Interviewer: What is the target, and where does the binder sit?

Designer: It is a DUF306 domain-containing protein from Paracoccaceae. The binder, a nanobody, is modelled against a patch of strands and neighbouring loops. All structures and outcomes here are computed predictions, with no experimental confirmation.

Interviewer: The target sequence is: MRPVFYAGIALGLAGNAWADASRFDGTYRINPDHQGCIVGEGDVVGAAFRIADGQLTSIESTCTLANPTNIRDMDAMLFDLECSGEGMEWSDRVFMMKKDDGSLLQVVDGMDFTYPPCTE

The starting nanobody, numbered sequentially along its chain, is: EVQLLESGGGLVQPGGSLRLSCAASGRTSRIYGMAWFRQAPGKERELVSEIIGVGLKSYADSVKGRFTISRDNSKNTLYLQMNSLKPEDTAVYYCNAKVKLDGDIYDYWGQGTLVTVSS

Co-folded model of the target and the binder:
């Protein structure tokens, strides 16, 4: 009589192997030519958005950072930004990378945007 | 290479509403941001509201809560819904588009539409 052996089963990664979207957490200036860092209440010269808890929040809209894909060795991820606001819904597939100076690089449909971090 | 045409300006009483439109034509595929500016007589042109990137909006404090910027499904038309209008909102309103081509950023401007808020 021979015992039944389970082939070595690699345990599925039980942790959140979804790449840690929290690396992008922070408050960022919407217009790099402006200095202020006010979320939701800001003047156009001070307007900012916030990433926290898997969401990107700005005035009149909230986006969920969904369907993440980690990009190895680049401090970068792909997301579906699933957004709603003003009675509308929309989605964009985006590349996001944290630059060395803390700026958020976002690429959408071949267009690149750099959002400086808030210094406050 | 991008043309902007504003419409919707006019005369309105205080507390009234207007909806401005800006139709973009030409090589619109590289528009990464659009905005409304205004210039009152004797004053410098000021930024009123803008949409950048994936729909990141901002408003001047003087219009926040009263004005709403939006763009249509194609990103070729920008709107400004102006509610609770005040005499100090009287200005020529200009549409602006920022276009990124070959790493350079170009500003395109419409010819403006006049908004007058008066009794």
């Amino acid at each position: 009589m021979r015992p039944v052996f389970y082939a070595g089963i690699a345990l599925g990664l039980a942790g959140n192997a979804w790449a840690d979207a929290s690396r992008f957490d922070g408050t960022y200036r919407i217009n790099p030519d402006h200095q202020g860092c006010i979320v939701g209440e800001g003047d156009v010269v001070g307007a900012a958005f916030r990433i926290a808890d898997g969401q990107l929040t700005s005035i009149e809209s909230t986006c969920t950072l969904a369907n993440p894909t980690n990009i190895r060795d680049m401090d970068a991820m792909l997301f579906d930004l699933e957004c709603s606001g003003e009675g509308m819904e929309w989605s964009d597939r985006v590349f996001m990378m944290k630059k060395d100076d803390g700026s958020l690089l976002q690429v959408v449909d071949g267009m690149d945007f750099t959002y400086p971090p808030c210094t406050e | 290479e991008v043309q902007l045409l504003e419409s919707g300006g006019g005369l309105v009483q205080p507390g009234g509403s207007l909806r401005l439109s800006c139709a973009a034509s030409g090589r619109t595929s590289r528009i990464y941001g659009m905005a409304w500016f205004r210039q009152a007589p004797g004053k410098e042109r000021e930024l009123v509201s803008e949409i950048i990137g994936v729909g990141l909006k901002s408003y001047a404090d003087s219009v926040k809560g009263r004005f709403t910027i939006s763009r249509d499904n194609s990103k070729n038309t920008l709107y400004l819904q102006m509610n609770s209008l005040k005499p100090e909102d009287t200005a020529v309103y200009y549409c602006n588009a920022k276009v990124k081509l070959d790493g350079d950023i170009y500003d395109y401007w419409g010819q403006g539409t006049l908004v007058t808020v008066s009794s």

What happens with p.Leu56Tyr and p.Tyr59Ile in the binder's CDR2 loop?

Designer: Predicted binding is greatly reduced. Originally, binder Leu56 rests against target Ile30, Phe49 and Tyr115, while binder Tyr59 lies on target Ile59 and Glu60, hydrogen-bonding to the latter. The variant cannot be placed reliably, so its contacts are unknown.

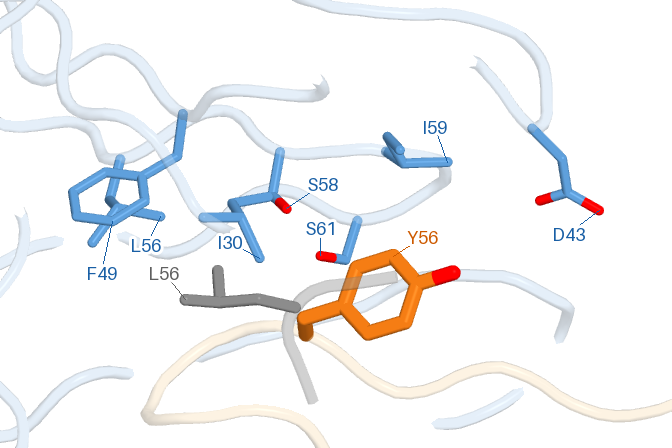
The p.Leu56Tyr swap near target Ile30, Phe49 and Leu56, with the old side chain gray, the new one orange and target residues blue. Throughout, dashed lines are the polar contacts of just the one model drawn; the description keeps to bonds found in a majority of the models.

Interviewer: And p.Tyr32Phe in CDR1 with p.Lys100Phe in CDR3?

Designer: That design scores far below the start, without a dependable pose. Binder Tyr32 normally contacts target Met111 and Phe113, and binder Lys100 makes a salt bridge and a hydrogen bond to target Asp112. Phenylalanine's side chain can make neither bond, which may contribute.

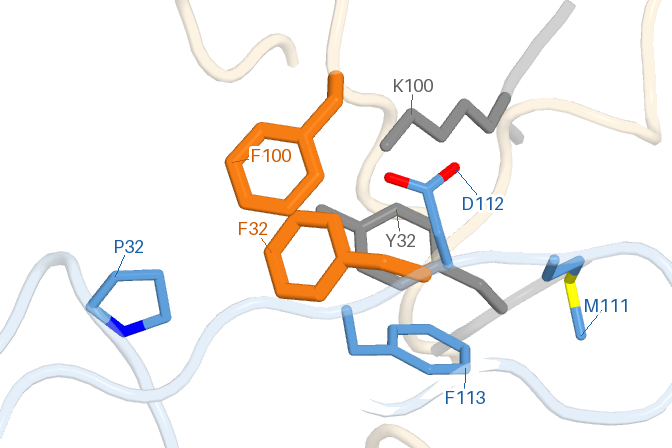
The p.Tyr32Phe and p.Lys100Phe swaps beside target Met111, Asp112 and Phe113.

Interviewer: What about p.Gly53Lys with p.Leu56Phe, both in CDR2?

Designer: It underperforms the start in silico. Where glycine only grazes the surface, binder Lys53 forms a salt bridge with target Asp109, and the new phenylalanine adds target Leu56 and Ser58 to leucine's contacts. However, binder Val54 loses target Leu81, so the added bulk may disturb the loop's seating.

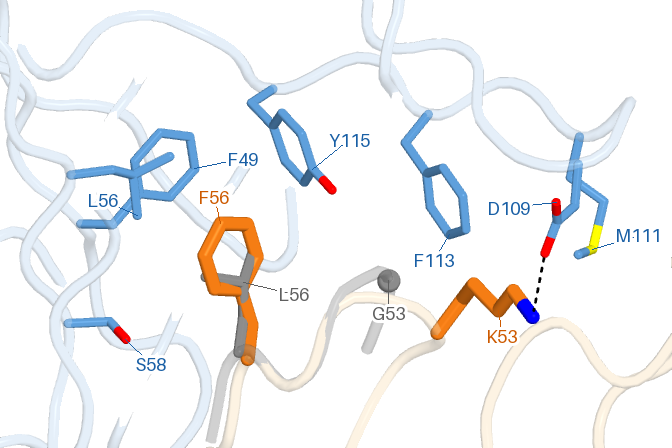
The p.Leu56Phe and p.Gly53Lys swaps among target Phe49, Asp109 and Tyr115.

Interviewer: How does p.Leu56His fare with p.Lys100Tyr?

Designer: Predicted affinity decreases from the start. Binder His56 gains a hydrogen bond to target Ser58, but binder Tyr100 rests on target Pro32 instead of bonding to Asp112. The pose shifts, and despite some new contacts, the binder also loses bonds to target Asn31, Trp90 and Glu60.

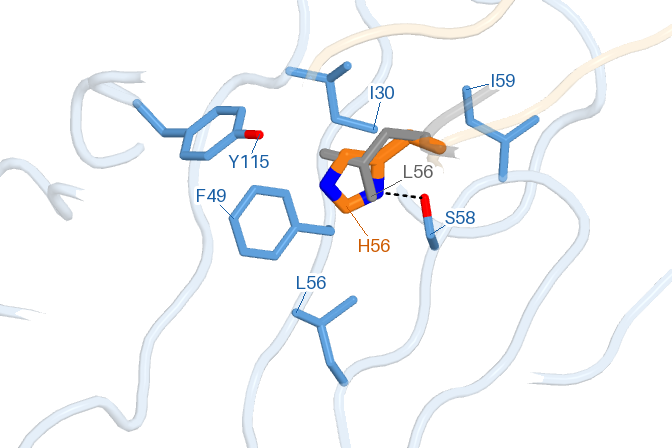
The p.Leu56His swap near target Phe49, Ser58 and Tyr115.

Interviewer: What follows from p.Ile31Val in CDR1 plus p.Gly53Glu?

Designer: The design is far inferior to the start by the score. Binder Ile31 only brushes target Met111, as binder Gly53 does target Phe113 and Tyr115. With no reliable pose for the variant, these light contacts leave the drop unexplained.

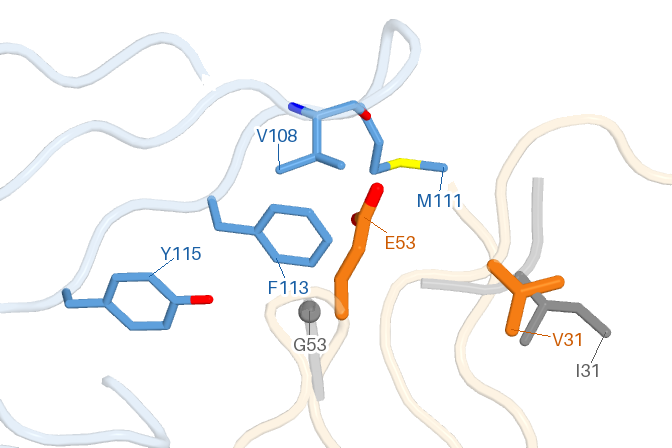
The p.Gly53Glu and p.Ile31Val swaps, laid onto the earlier design's pose, near target Met111, Phe113 and Tyr115.

Interviewer: And p.Tyr32Leu with the CDR2 swap p.Lys57Gln?

Designer: Predicted binding falls far below the start, and the placement is uncertain. Binder Lys57 ordinarily forms a salt bridge with target Glu60, which neutral glutamine cannot do. The binder also gives up its aromatic ring beside target Phe113, so either swap could be responsible.

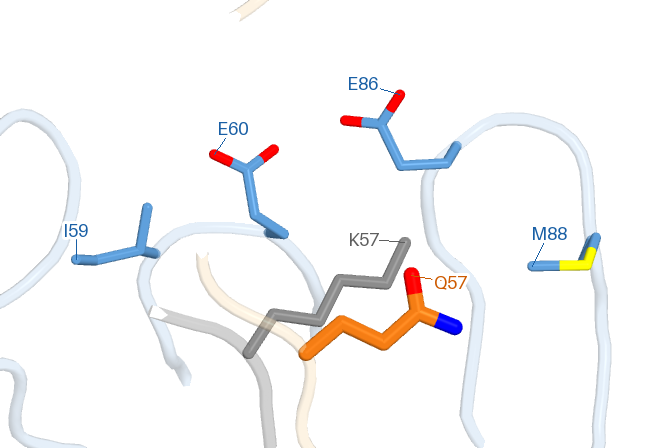
The p.Lys57Gln swap beside target Glu60 and Glu86.

Interviewer: What about p.Val54Leu and p.Lys57Phe in CDR2?

Designer: This design scores far below the start, with no trustworthy pose. Binder Val54 normally nestles against target Leu81, Asp92 and Val108, its backbone hydrogen-bonded to target Trp90. Leucine may be too long there, though the accompanying loss of lysine's charge is another candidate.

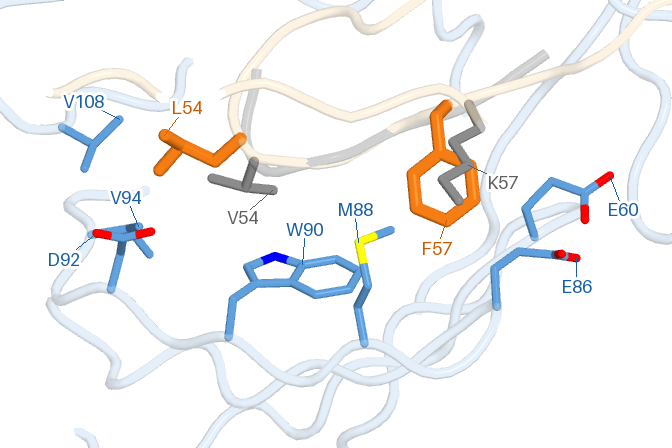
The p.Val54Leu and p.Lys57Phe swaps near target Glu60, Trp90 and Val108.

Interviewer: How do p.Gly53Ala and p.Tyr59Gly compare?

Designer: They greatly underperform the start in silico, and their contacts cannot be assigned. Glycine removes the whole side chain that meets target Ile59 and Glu60. Alanine adds only a methyl near target Phe113, but might restrict the loop's shape.

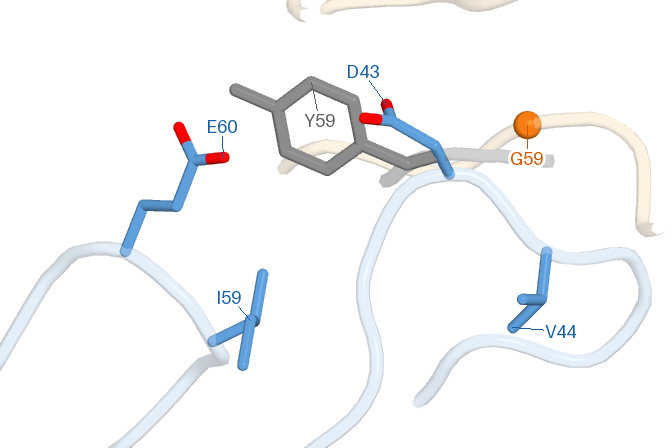
The p.Tyr59Gly swap beside target Val44, Ile59 and Glu60.

Interviewer: Suppose p.Leu56Tyr comes with p.Glu50Gln, also in CDR2?

Designer: Predicted affinity decreases relative to the start. Binder Glu50's hydrogen bond to target Asn31 fades to a light touch. Binder Tyr56 keeps leucine's partners and bonds to target Gln106, but binder Val54 loses its contact with target Leu81 and its bond to Trp90. Again, a ring at binder position 56 seems to unsettle a neighbour.

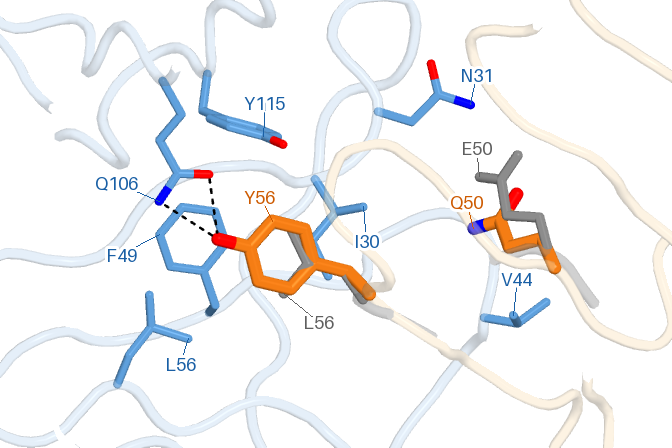
The p.Leu56Tyr and p.Glu50Gln swaps among target Asn31, Phe49 and Gln106.

Interviewer: And p.Val54Leu paired with p.Lys100Val?

Designer: By the score it is far inferior to the start, and no clear pose emerges. The binder's side chain beside target Leu81 grows, while the charge that pairs with target Asp112 disappears. All three replacements of binder Lys100 accompany a drop, suggesting that its charge matters, though none occurs alone.

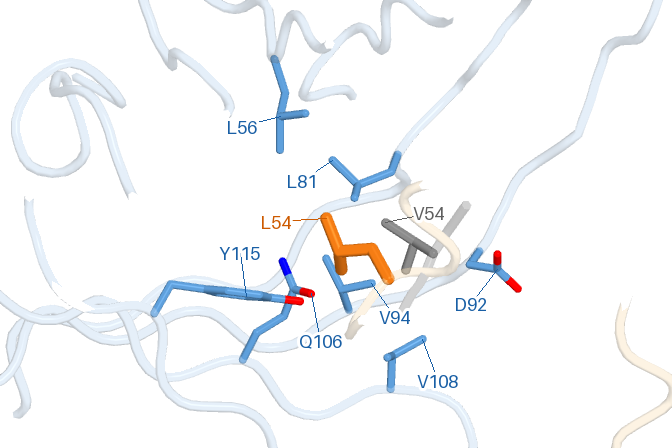
The p.Val54Leu swap near target Leu81, Asp92 and Val108.

Interviewer: What do p.Ile31Leu in CDR1 and p.Ile52Tyr in CDR2 do?

Designer: Predicted binding is essentially unchanged, so the start remains the best design so far. Binder Leu31 skims target Met111 just as isoleucine does. Binder Tyr52 keeps target Ile30 and trades Phe113 for Asn31, Pro32 and Tyr115, apparently finding room without a net benefit.

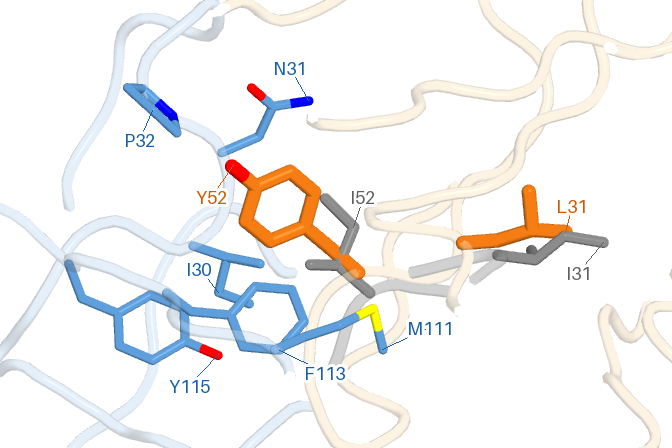
The p.Ile52Tyr and p.Ile31Leu swaps near target Ile30, Pro32 and Met111.

Interviewer: What about p.Glu50Leu and p.Ser58Ala in CDR2?

Designer: This design outperforms the start in silico, and both swaps carry forward. Binder Leu50 gives up the hydrogen bond to target Asn31, lightly touching it and Ile30. Binder Ala58 settles against target Val44, whereas serine only grazes target Ala47. Nonpolar side chains may suit this largely hydrophobic patch, but the credit cannot be divided.

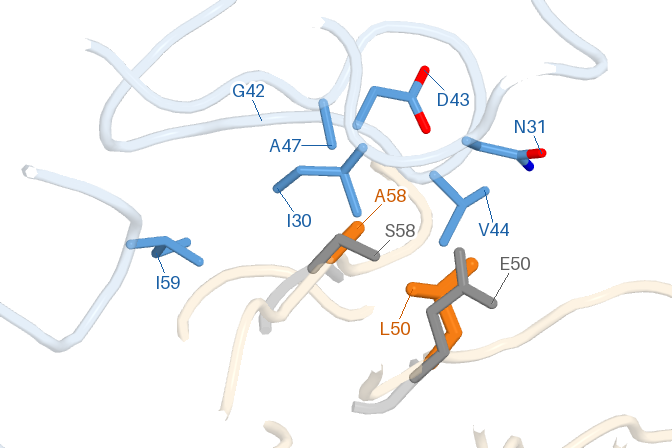
The p.Ser58Ala and p.Glu50Leu swaps beside target Ile30, Asn31 and Val44.

Interviewer: On that background, how do p.Leu56Asn and p.Tyr59Phe fare?

Designer: They score far below the best design so far, and the pose moves. Polar Asn56 on the binder keeps target Ile30 but loses Phe49 and Tyr115. Binder Phe59 still lies on target Ile59 and Glu60, but the hydrogen bonds to Glu60 and the target's Val44 backbone are gone. Both swaps plausibly contribute.

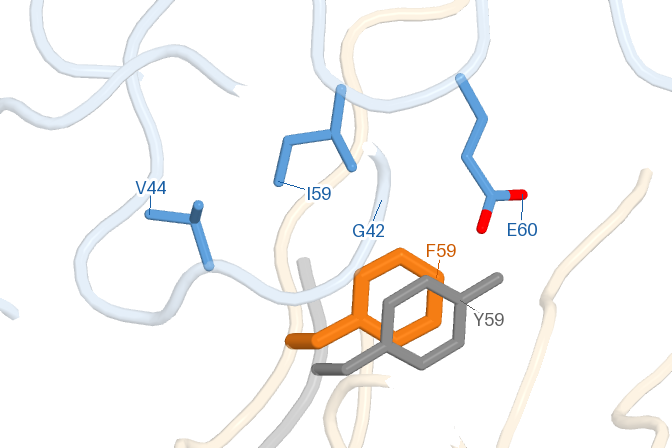
The p.Tyr59Phe swap near target Val44, Ile59 and Glu60.

Interviewer: And p.Ile52Val with p.Lys57Ser?

Designer: Predicted affinity decreases sharply. In the best design so far, binder Lys57 forms salt bridges with target Glu60 and Glu86, while serine hardly reaches Glu60. Binder Val52 exchanges a faint touch on target Ile30 for contact with Tyr115. The missing charge seems the likelier cause.

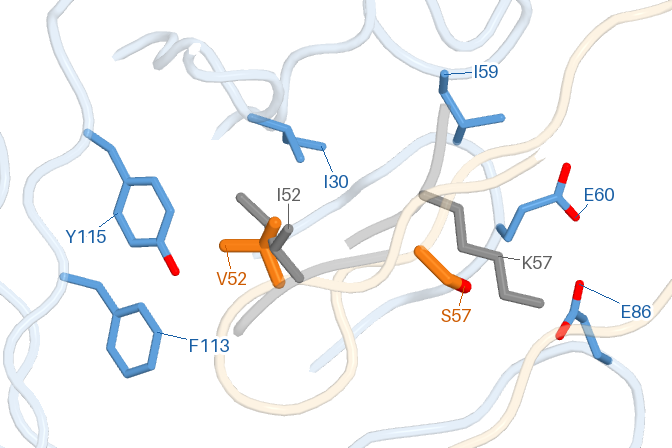
The p.Lys57Ser and p.Ile52Val swaps among target Glu60, Glu86 and Tyr115.

Interviewer: What comes of p.Ile52Phe plus p.Tyr59Asp?

Designer: It greatly underperforms the best design so far in silico and lacks a reliable placement. Phenylalanine enlarges a side chain near target Ile30, where tyrosine appears tolerated. Suspicion therefore leans toward binder Asp59, which removes a ring and could repel target Glu60.

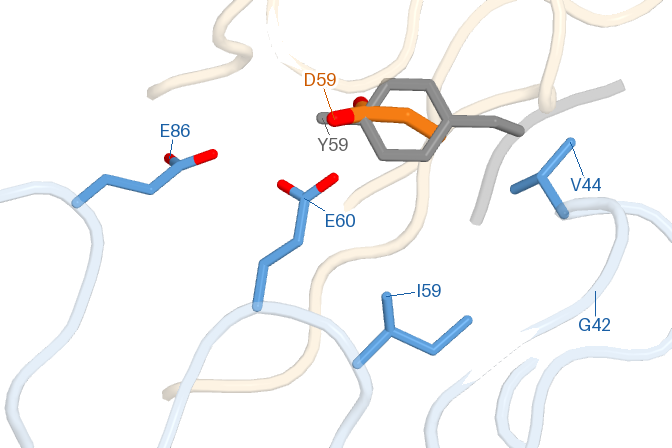
The p.Tyr59Asp swap beside target Ile59, Glu60 and Glu86.

Interviewer: How about p.Ser29Tyr in CDR1 with p.Lys57Phe?

Designer: Predicted binding is reduced against the best design so far. Binder position 29 only brushes target Met111 either way. Binder Phe57 spreads over target Glu60, Ser61, Glu86 and Trp90, but both salt bridges vanish, as do hydrogen bonds from binder Val54 and Tyr59. Broader contact apparently cannot make up for them.

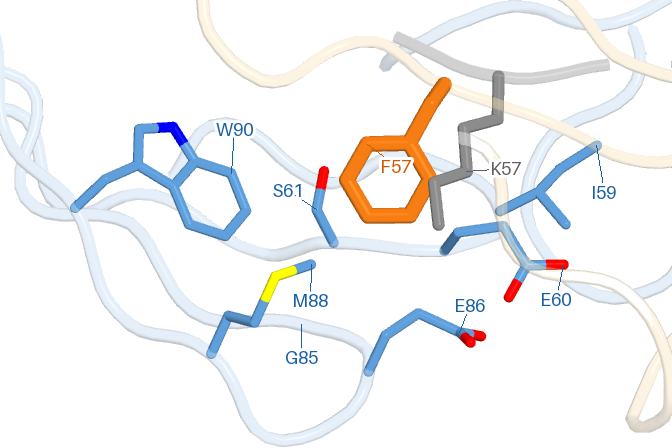
The p.Lys57Phe swap near target Glu60, Glu86 and Trp90.

Interviewer: And p.Ser29Val with p.Ala58Trp?

Designer: It scores about level with the best design so far, and neither swap is kept. Binder Val29 loses the faint touch on target Met111. Binder Trp58 reaches target Ile30, Asn31, His34 and Ala47, but several contacts with target Val44 disappear, so gains and losses may cancel.

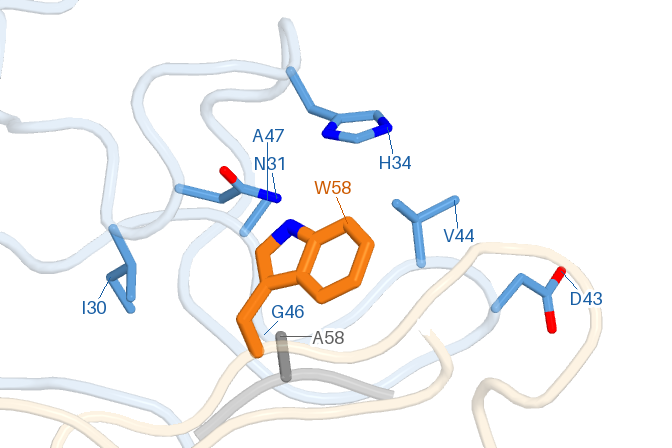
The p.Ala58Trp swap among target Ile30, Asn31, His34 and Ala47.

Interviewer: What about p.Gly33Ala in CDR1 and p.Ile105Leu in CDR3?

Designer: Predicted binding is improved over the best design so far, and both are kept. Neither original residue contacts the target steadily, and afterwards only binder Leu105 grazes target Pro32, so direct contacts explain little. The effect may be indirect: binder Tyr32 gains a hydrogen bond to the target's Thr114 backbone, while binder Ile52 and Lys98 settle onto target Tyr115 and Pro32, respectively.

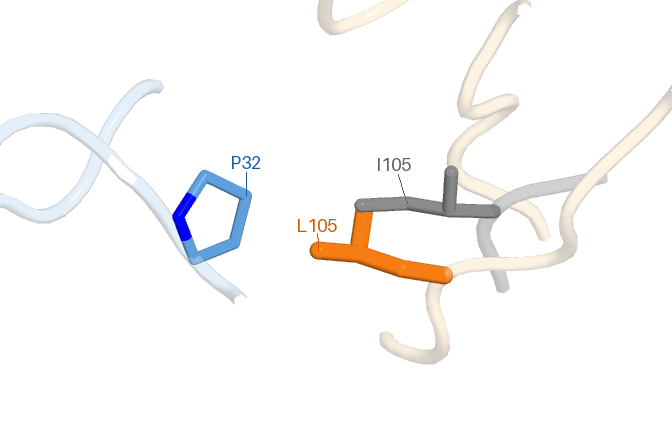
The p.Ile105Leu swap beside target Pro32.

Interviewer: Which design is best overall?

Designer: The one carrying p.Gly33Ala, p.Glu50Leu, p.Ser58Ala and p.Ile105Leu. It scores far above the start, with moderate confidence in its predicted interface. Its sequence is: EVQLLESGGGLVQPGGSLRLSCAASGRTSRIYAMAWFRQAPGKERELVSLIIGVGLKAYADSVKGRFTISRDNSKNTLYLQMNSLKPEDTAVYYCNAKVKLDGDLYDYWGQGTLVTVSS

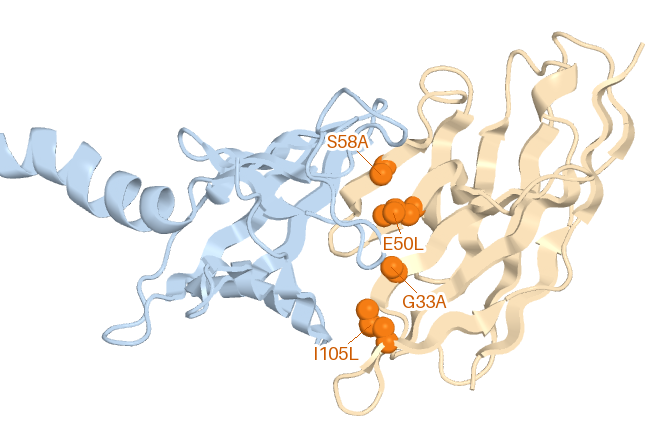
The final complex, with the target pale blue, the binder pale orange and side chains that differ from the start as orange spheres.

Interviewer: So what does this target want from a binder?

Designer: The predictions favor an interface centred on CDR2, although paired swaps make each position's role an inference. Binder Val54 and Leu56 supply compact hydrophobic side chains, the first against target Leu81 and Val108, the second against target Ile30, Phe49 and Tyr115. Binder Lys57 and Lys100 offer positive charges to target Glu60 and Asp112. Binder Tyr59 and Tyr32 each provide a ring and a hydrogen bond, at target Glu60 and around target Phe113, respectively.

They also favor nonpolar Leu50 with Ala58 on the binder, near target Asn31 and Val44, and the modest pairing of binder Ala33 with Leu105. They argue against enlarging binder Gly53 or Val54, putting a ring or polar group in place of its Leu56, or replacing those lysines and tyrosines. Extra contacts from a bulky side chain bring no predicted gain here when existing interactions are lost along the way.